Biochemist: The target is a catechol 2,3-dioxygenase-like lactoylglutathione lyase family enzyme from Paenibacillus: MNQMGSAAIVTSYIYIPVSDANRSGAWYAKHLGFQWNPELGQNIELRTTTGVWMFMRTDYPLPSAEDTARRPVFGLQVSDIQALHQSLQEQGQQVSAITEDEGGSIFVLTDPDGNQIEIWGGWPNLR

The starting nanobody, numbered sequentially, is: EVKLVESGGGLVQPGGSLRLSCAASGSTSSLMFMGWYRQTPGKQRDLVADISNGGNPGYGDSVKGRFTISRDNTKNTVYLQMNSLKPEDTAVYYCYGLSSDGTYYWGQGTQVTVSS

Co-folded model of the target and the binder:
Amino acid sequence: MNQMGSAAIVTSYIYIPVSDANRSGAWYAKHLGFQWNPELGQNIELRTTTGVWMFMRTDYPLPSAEDTARRPVFGLQVSDIQALHQSLQEQGQQVSAITEDEGGSIFVLTDPDGNQIEIWGGWPNLR
Amino acid sequence: EVKLVESGGGLVQPGGSLRLSCAASGSTSSLMFMGWYRQTPGKQRDLVADISNGGNPGYGDSVKGRFTISRDNTKNTVYLQMNSLKPEDTAVYYCYGLSSDGTYYWGQGTQVTVSS
Repeated sequence: MNQMGSAAIVTSYIYIPVSDANRSGAWYAKHLGFQWNPELGQNIELRTTTGVWMFMRTDYPLPSAEDTARRPVFGLQVSDIQALHQSLQEQGQQVSAITEDEGGSIFVLTDPDGNQIEIWGGWPNLR
Repeated sequence: EVKLVESGGGLVQPGGSLRLSCAASGSTSSLMFMGWYRQTPGKQRDLVADISNGGNPGYGDSVKGRFTISRDNTKNTVYLQMNSLKPEDTAVYYCYGLSSDGTYYWGQGTQVTVSS
């Protein structure tokens, strides 16, 4: 018994507001490789390539396009941030410029409903 | 290893109500969502309503305000109260469960017919 002596976290999942689960499901599958079952109409279940569940909710408020204080709703570490950025840019997706600091390279991807996703290249190999 | 047993379907006139039940047994602690899809001949199954283990419901646009999903975790049972039924609601209704390993479990389906 280490900290609270009562309960351990069993699993985690996130909710993401969307306007149309078919549109967003297809978008996440196409651009980020998420698992999504198009054989089920308006299927809300997404799974990342690493097995994290994301559930699309059409009854949650969408992020405001005019909200300059928007923050990413979740983040993804990717193996080749430069390649992903270029591919998304060539496909006309809304991406910020790549910025770099002591924590590595980062850009923000915006989905069709204005949800922001932090894309991170991982810790720099500095030793 | 989840078994789903549906009940409550039938024939009803427009404007009427039905209540569907779906009892889950087996390895039910792995279910993250339960809910209902419906299917008309020649079309894909479309989401009607879903509910998480925490009781957070969601609805398809065509049934919002008319249908209510609820879950009794002590009985591992999901209910769908269908009010103000329309002929467009005629379909086979399938209970489903989504397991944390990505497996979908399906009931056998129950026919709902809304006929004037």

Structural biologist: All structures and binding changes here are computed predictions, not experimental observations.

Biochemist: The first variant is F33->L + G58->W. Binder F33, in CDR1, rests against target I44 and F55, while G58, in CDR2, grazes target R57. Would this hurt the binder's grip?

Structural biologist: Yes, predicted binding is far weaker, and no reliable pose emerges. Tryptophan may be too bulky to replace that glycine, but either swap could be responsible. The starting design remains the current lead.

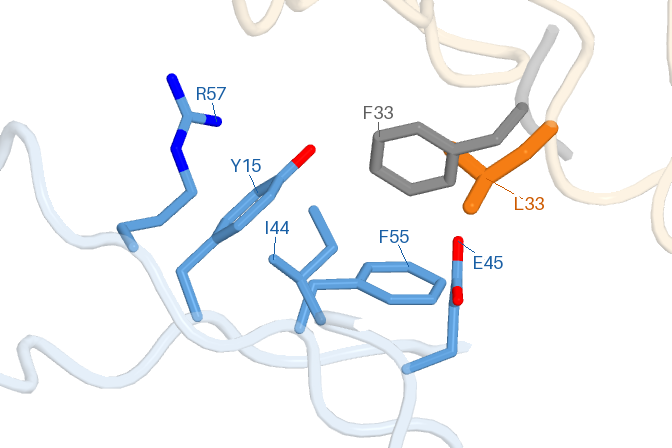
F33->L near target I44 and F55, with the old side chain gray, the new one orange and target residues blue. In every panel, a dashed line is a polar contact in that particular model; the text follows the consensus of the predictions, so the two can differ.

Biochemist: Binder N53, in CDR2, has no stable contact. Y104, in CDR3, lies against target L40 and hydrogen-bonds to N43 and E45. Any penalty from N53->G + Y104->R?

Structural biologist: None; it's a predicted bonus, and this becomes the current lead. Binder G53 also lacks stable contacts, while R104 forms a salt bridge with target E45. That charge pairing plausibly outweighs the contacts lost, though the swaps aren't separated.

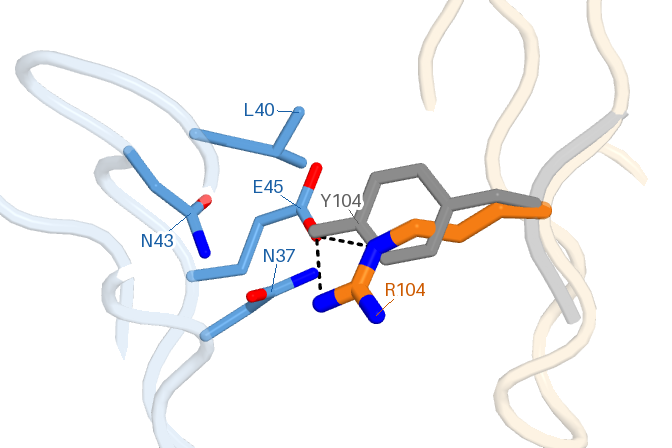
Y104->R near target L40, N43 and E45.

Biochemist: Binder F33 now contacts target Y15 and F55, and G58 still grazes target R57. True or false: F33->L + G58->I strengthens binding.

Structural biologist: True, modelled binding improves, and both swaps carry forward. Binder L33 sits against target E45 and F55, and I58 against I44 and R57. Binder D50 loses its salt bridge to target R57 and ends up near the like-charged E45, but the new packing apparently compensates. Since leucine works here, tryptophan looks the likelier culprit earlier, although the background differed.

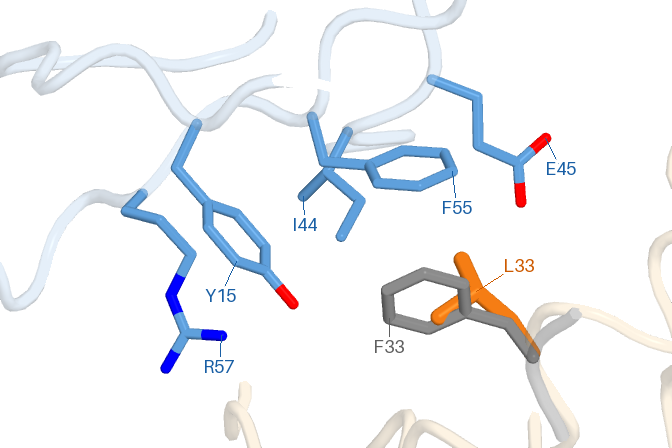
F33->L near target Y15, E45 and F55.

Biochemist: Binder G102, in CDR3, only brushes target R47 and W53. Is G102->L an upgrade or a downgrade?

Structural biologist: A large predicted downgrade, with no dependable pose. The loop may need glycine's backbone freedom, or lack room for a side chain.

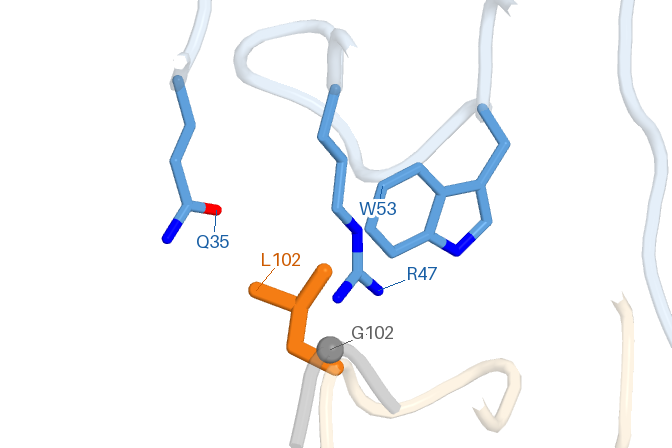
G102->L near target R47 and W53.

Biochemist: Binder L98, in CDR3, nestles against target E45, W53 and F55, and R104 pairs with E45. Would L98->A + R104->T hurt the grip?

Structural biologist: Yes, computed binding falls sharply, and the binder finds no convincing placement. Alanine shortens a hydrophobic anchor and threonine removes a charge, so either could explain it.

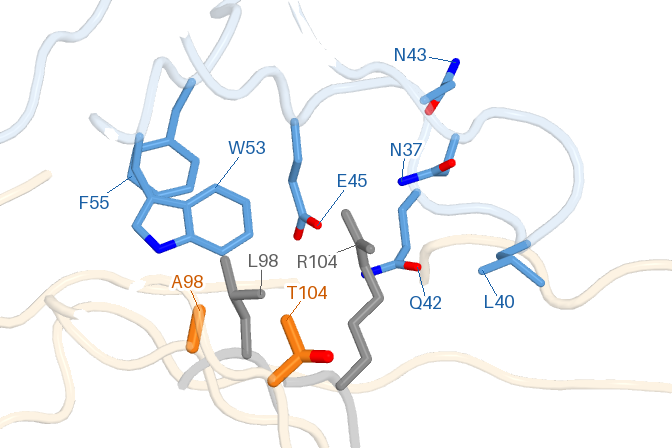
L98->A + R104->T near target E45, W53 and F55.

Biochemist: Binder M32, in CDR1, covers target T11, Y13, W53 and F55. D50, in CDR2, sits near target E45. Any penalty from M32->T + D50->F?

Structural biologist: Yes, a heavy predicted penalty. Binder F50 meets target I44, but T32 retains only Y13 and F55, and neighboring hydrogen bonds rearrange. Removing the charge repulsion isn't enough, perhaps because threonine is too short or phenylalanine too large.

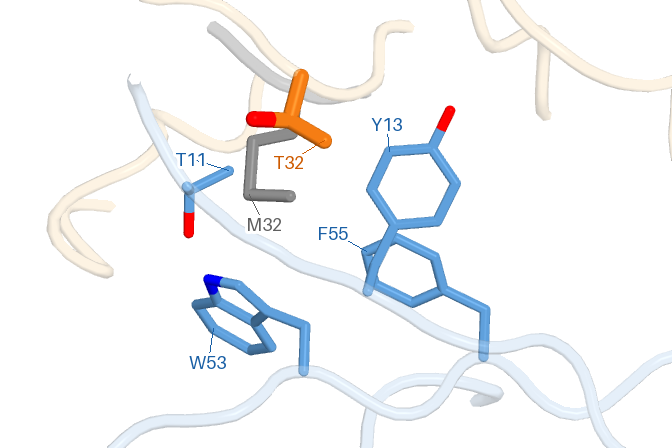
M32->T near target T11, Y13, W53 and F55.

Biochemist: Binder P57, in CDR2, makes a backbone hydrogen bond to target R57, and R104 has its salt bridge. True or false: P57->F + R104->K strengthens binding.

Structural biologist: False; it's expected to be much weaker. Binder F57 keeps the backbone bond, but K104 only skims target N37 and E45. Lysine may lack the reach of arginine's broad guanidinium group, though losing proline's rigidity could also matter.

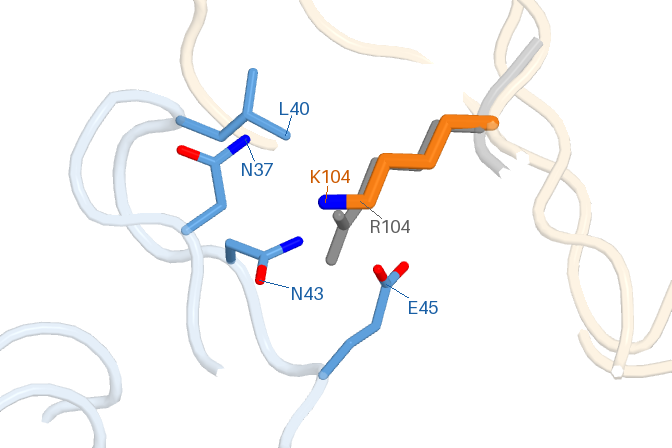
R104->K near target N37 and E45.

Biochemist: Binder Y96, at the base of CDR3, leans on target E45 and hydrogen-bonds to it. Is Y96->L an upgrade or a downgrade?

Structural biologist: A steep downgrade in the prediction, with no trustworthy pose. Leucine removes both ring and hydroxyl, and either loss might matter.

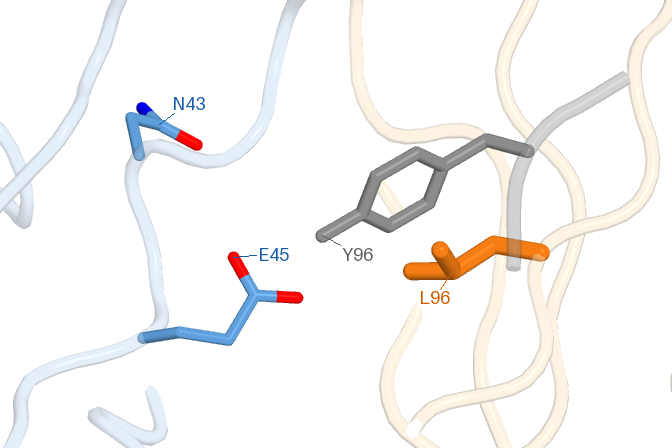
Y96->L near target N43 and E45.

Biochemist: Would Y96->F, at that same contact with target E45, hurt the grip?

Structural biologist: Yes, predicted binding again drops severely, without a settled pose. Only the hydroxyl is missing, which suggests its hydrogen bond is crucial. A carboxylate covered by a binder generally needs polar partners to replace the water it loses.

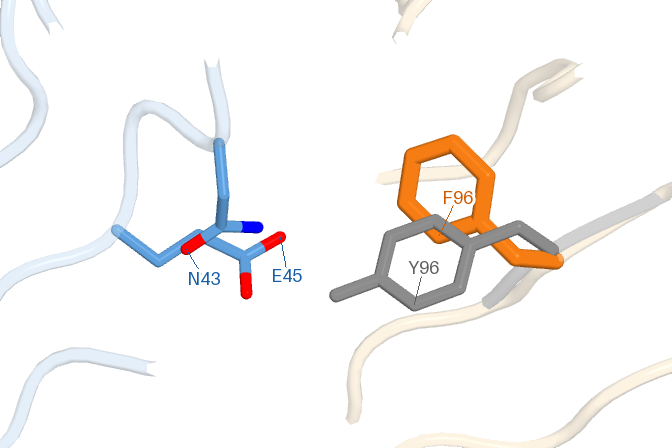
Y96->F, laid onto the earlier design's pose, near target N43 and E45.

Biochemist: Back to binder L98, against target E45, W53 and F55. Any penalty from L98->Q?

Structural biologist: Yes, a large computed one. Glutamine still touches target E45 and W53 but loses F55. Binder framework residues Y37 and Q44 also lose hydrogen bonds to the target loop spanning P38 to N43. Together with the alanine variant, this suggests the aromatic patch favors a sizable nonpolar side chain.

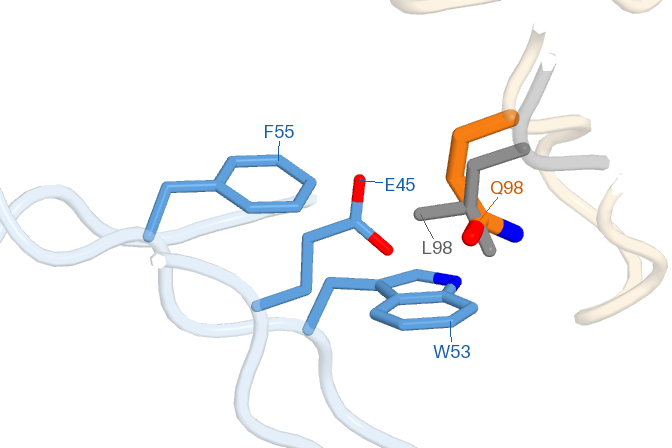
L98->Q near target E45, W53 and F55.

Biochemist: Binder S52, in CDR2, hardly reaches target Y15. True or false: S52->V strengthens binding.

Structural biologist: True, predicted binding improves, making this the current lead. Valine presses against target Y15 and F55, and its backbone hydrogen-bonds to Y15. Binder N56 and P57 lose some hydrogen bonds, though N56 gains a backbone one to target R57. Covering the aromatic rings with methyl groups probably outweighs those losses.

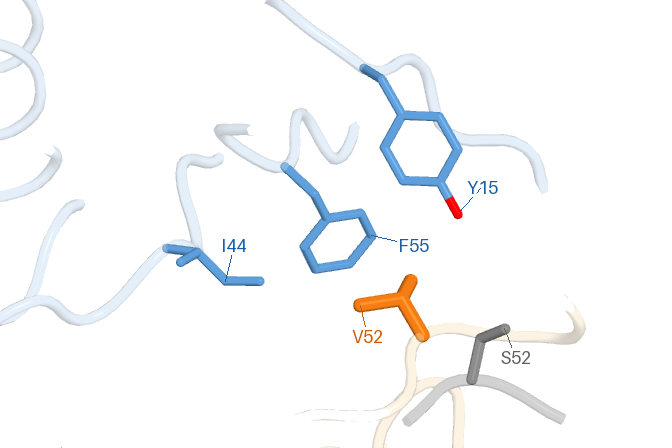
S52->V near target Y15, I44 and F55.

Biochemist: With binder V52 on target Y15 and F55, and Y96 bonded to target E45, is V52->A + Y96->F an upgrade or a downgrade?

Structural biologist: A major predicted downgrade, with no credible pose. Y96->F was already very damaging alone, so this says little about alanine.

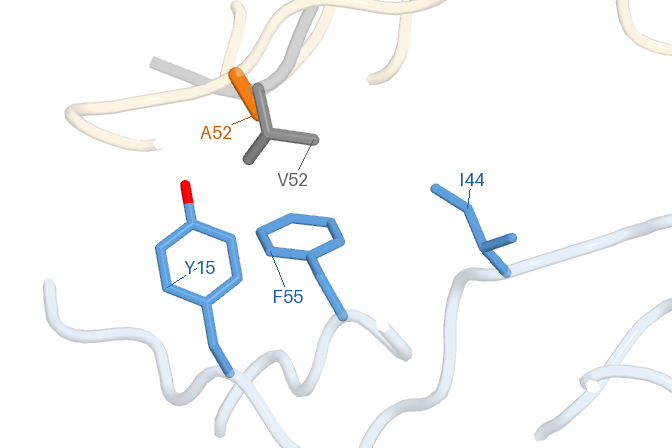
V52->A near target Y15, I44 and F55.

Biochemist: Binder L33 contacts target I44, E45 and F55, and R104 pairs with E45. Would restoring the originals, L33->F + R104->Y, hurt the grip?

Structural biologist: Yes, modelled binding is far weaker. Binder F33 misses target I44, and Y104 offers E45 packing and a hydrogen bond instead of a salt bridge. Binder M32 and S100 also lose hold of target W53. This fits a preference for leucine and arginine without showing which matters more.

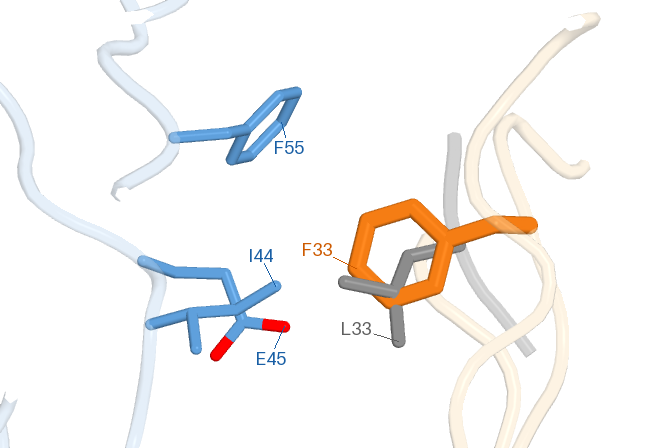
L33->F near target I44, E45 and F55.

Biochemist: In CDR3, binder S99 brushes target W53, and S100 makes a backbone hydrogen bond to it. Any penalty from S99->A + S100->G?

Structural biologist: Yes, a clear predicted penalty, though milder than the other losses so far. The contacts are unchanged and don't explain it. Glycine might make the loop too flexible.

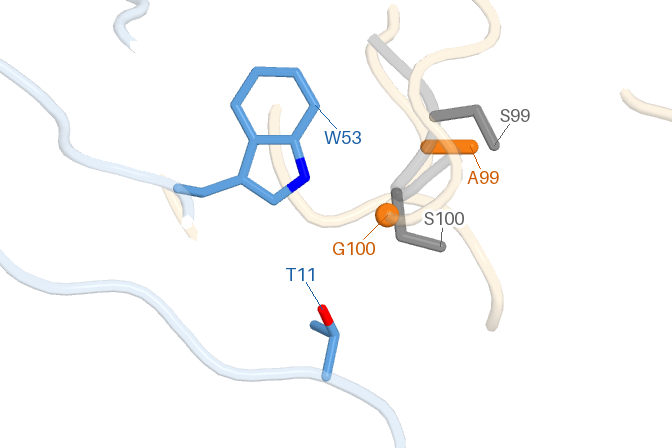
S99->A + S100->G near target T11 and W53.

Biochemist: Take those same serines beside target W53. True or false: S99->T + S100->P strengthens binding.

Structural biologist: False; predicted binding is essentially unchanged, so the current lead stays. Binder T99 still only brushes target W53. P100 keeps the backbone bond, adds one to target R47 and touches T11. Extra contacts evidently don't guarantee a gain.

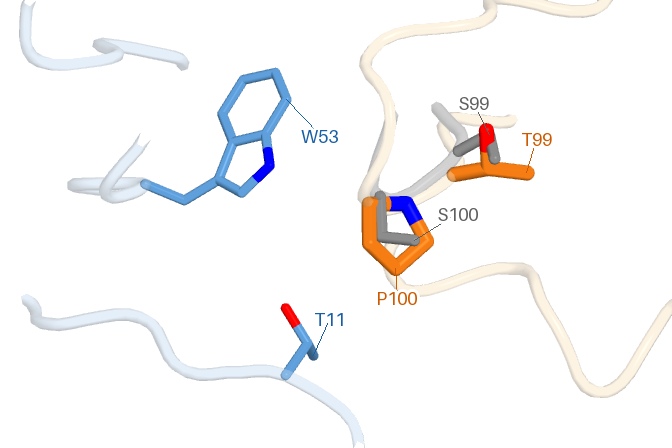
S99->T + S100->P near target T11 and W53.

Biochemist: Binder G53 now grazes target Y13, and I58 rests on target I44 and R57. Is G53->R + I58->E an upgrade or a downgrade?

Structural biologist: A severe computed downgrade, with no reliable pose. Glutamate might seem a partner for target R57, but it would put charge against the nonpolar I44. Binder R53 could also crowd the interface, so the cause is uncertain.

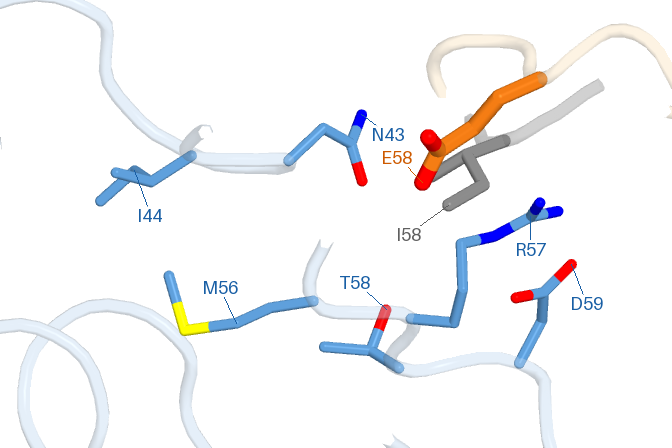
I58->E near target I44 and R57.

Biochemist: Binder M32 lies across target Y13, W53 and F55. Would M32->K hurt the grip?

Structural biologist: Yes, predicted binding is much weaker. Lysine just grazes target Y13, and binder L33 and Y37 lose contacts with target I44 and N43, respectively. Its charged tip probably prefers water. Along with the threonine variant, this suggests the site needs both length and nonpolar character.

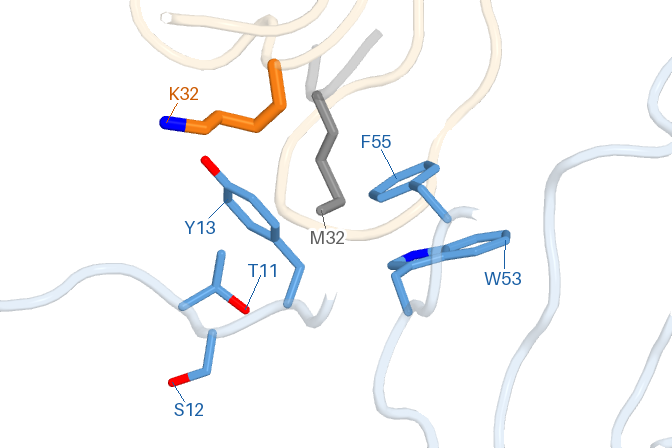
M32->K near target Y13, W53 and F55.

Biochemist: Which design comes out best overall?

Structural biologist: The current lead, carrying F33->L + S52->V + N53->G + G58->I + Y104->R. It is predicted to bind far better than the start, with a confidently modelled interface.

Its sequence is: EVKLVESGGGLVQPGGSLRLSCAASGSTSSLMLMGWYRQTPGKQRDLVADIVGGGNPIYGDSVKGRFTISRDNTKNTVYLQMNSLKPEDTAVYYCYGLSSDGTRYWGQGTQVTVSS

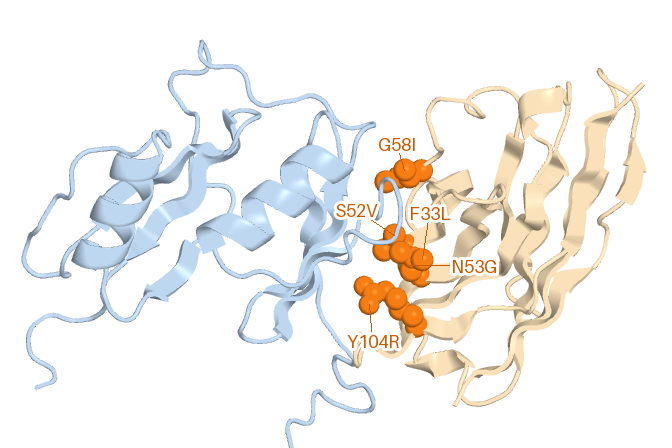
The whole final complex, with the target pale blue, the binder pale orange and side chains that differ from the start as orange spheres.

Biochemist: So what does this target want from a binder?

Structural biologist: The predictions favor nonpolar, nonaromatic side chains over target Y13, Y15, I44, W53 and F55, supplied by binder M32, L33, V52, I58 and L98. Target E45 favors polar partners: binder Y96's hydroxyl and, judging from paired swaps, arginine at 104.

The modelled interface also uses backbone bonds from binder S100 and D101 to target W53 and R47. Binder framework residues Y37, Q44, R45, L47 and W106 hold the target loop from P38 to N43, though no variant changes them.

The predictions argue against polar or charged replacements at binder 32 and 98, removing the hydroxyl at 96, and leucine in place of G102. Less certainly, they disfavor tryptophan or glutamate at binder 58, lysine or threonine at 104, and glycine at 100.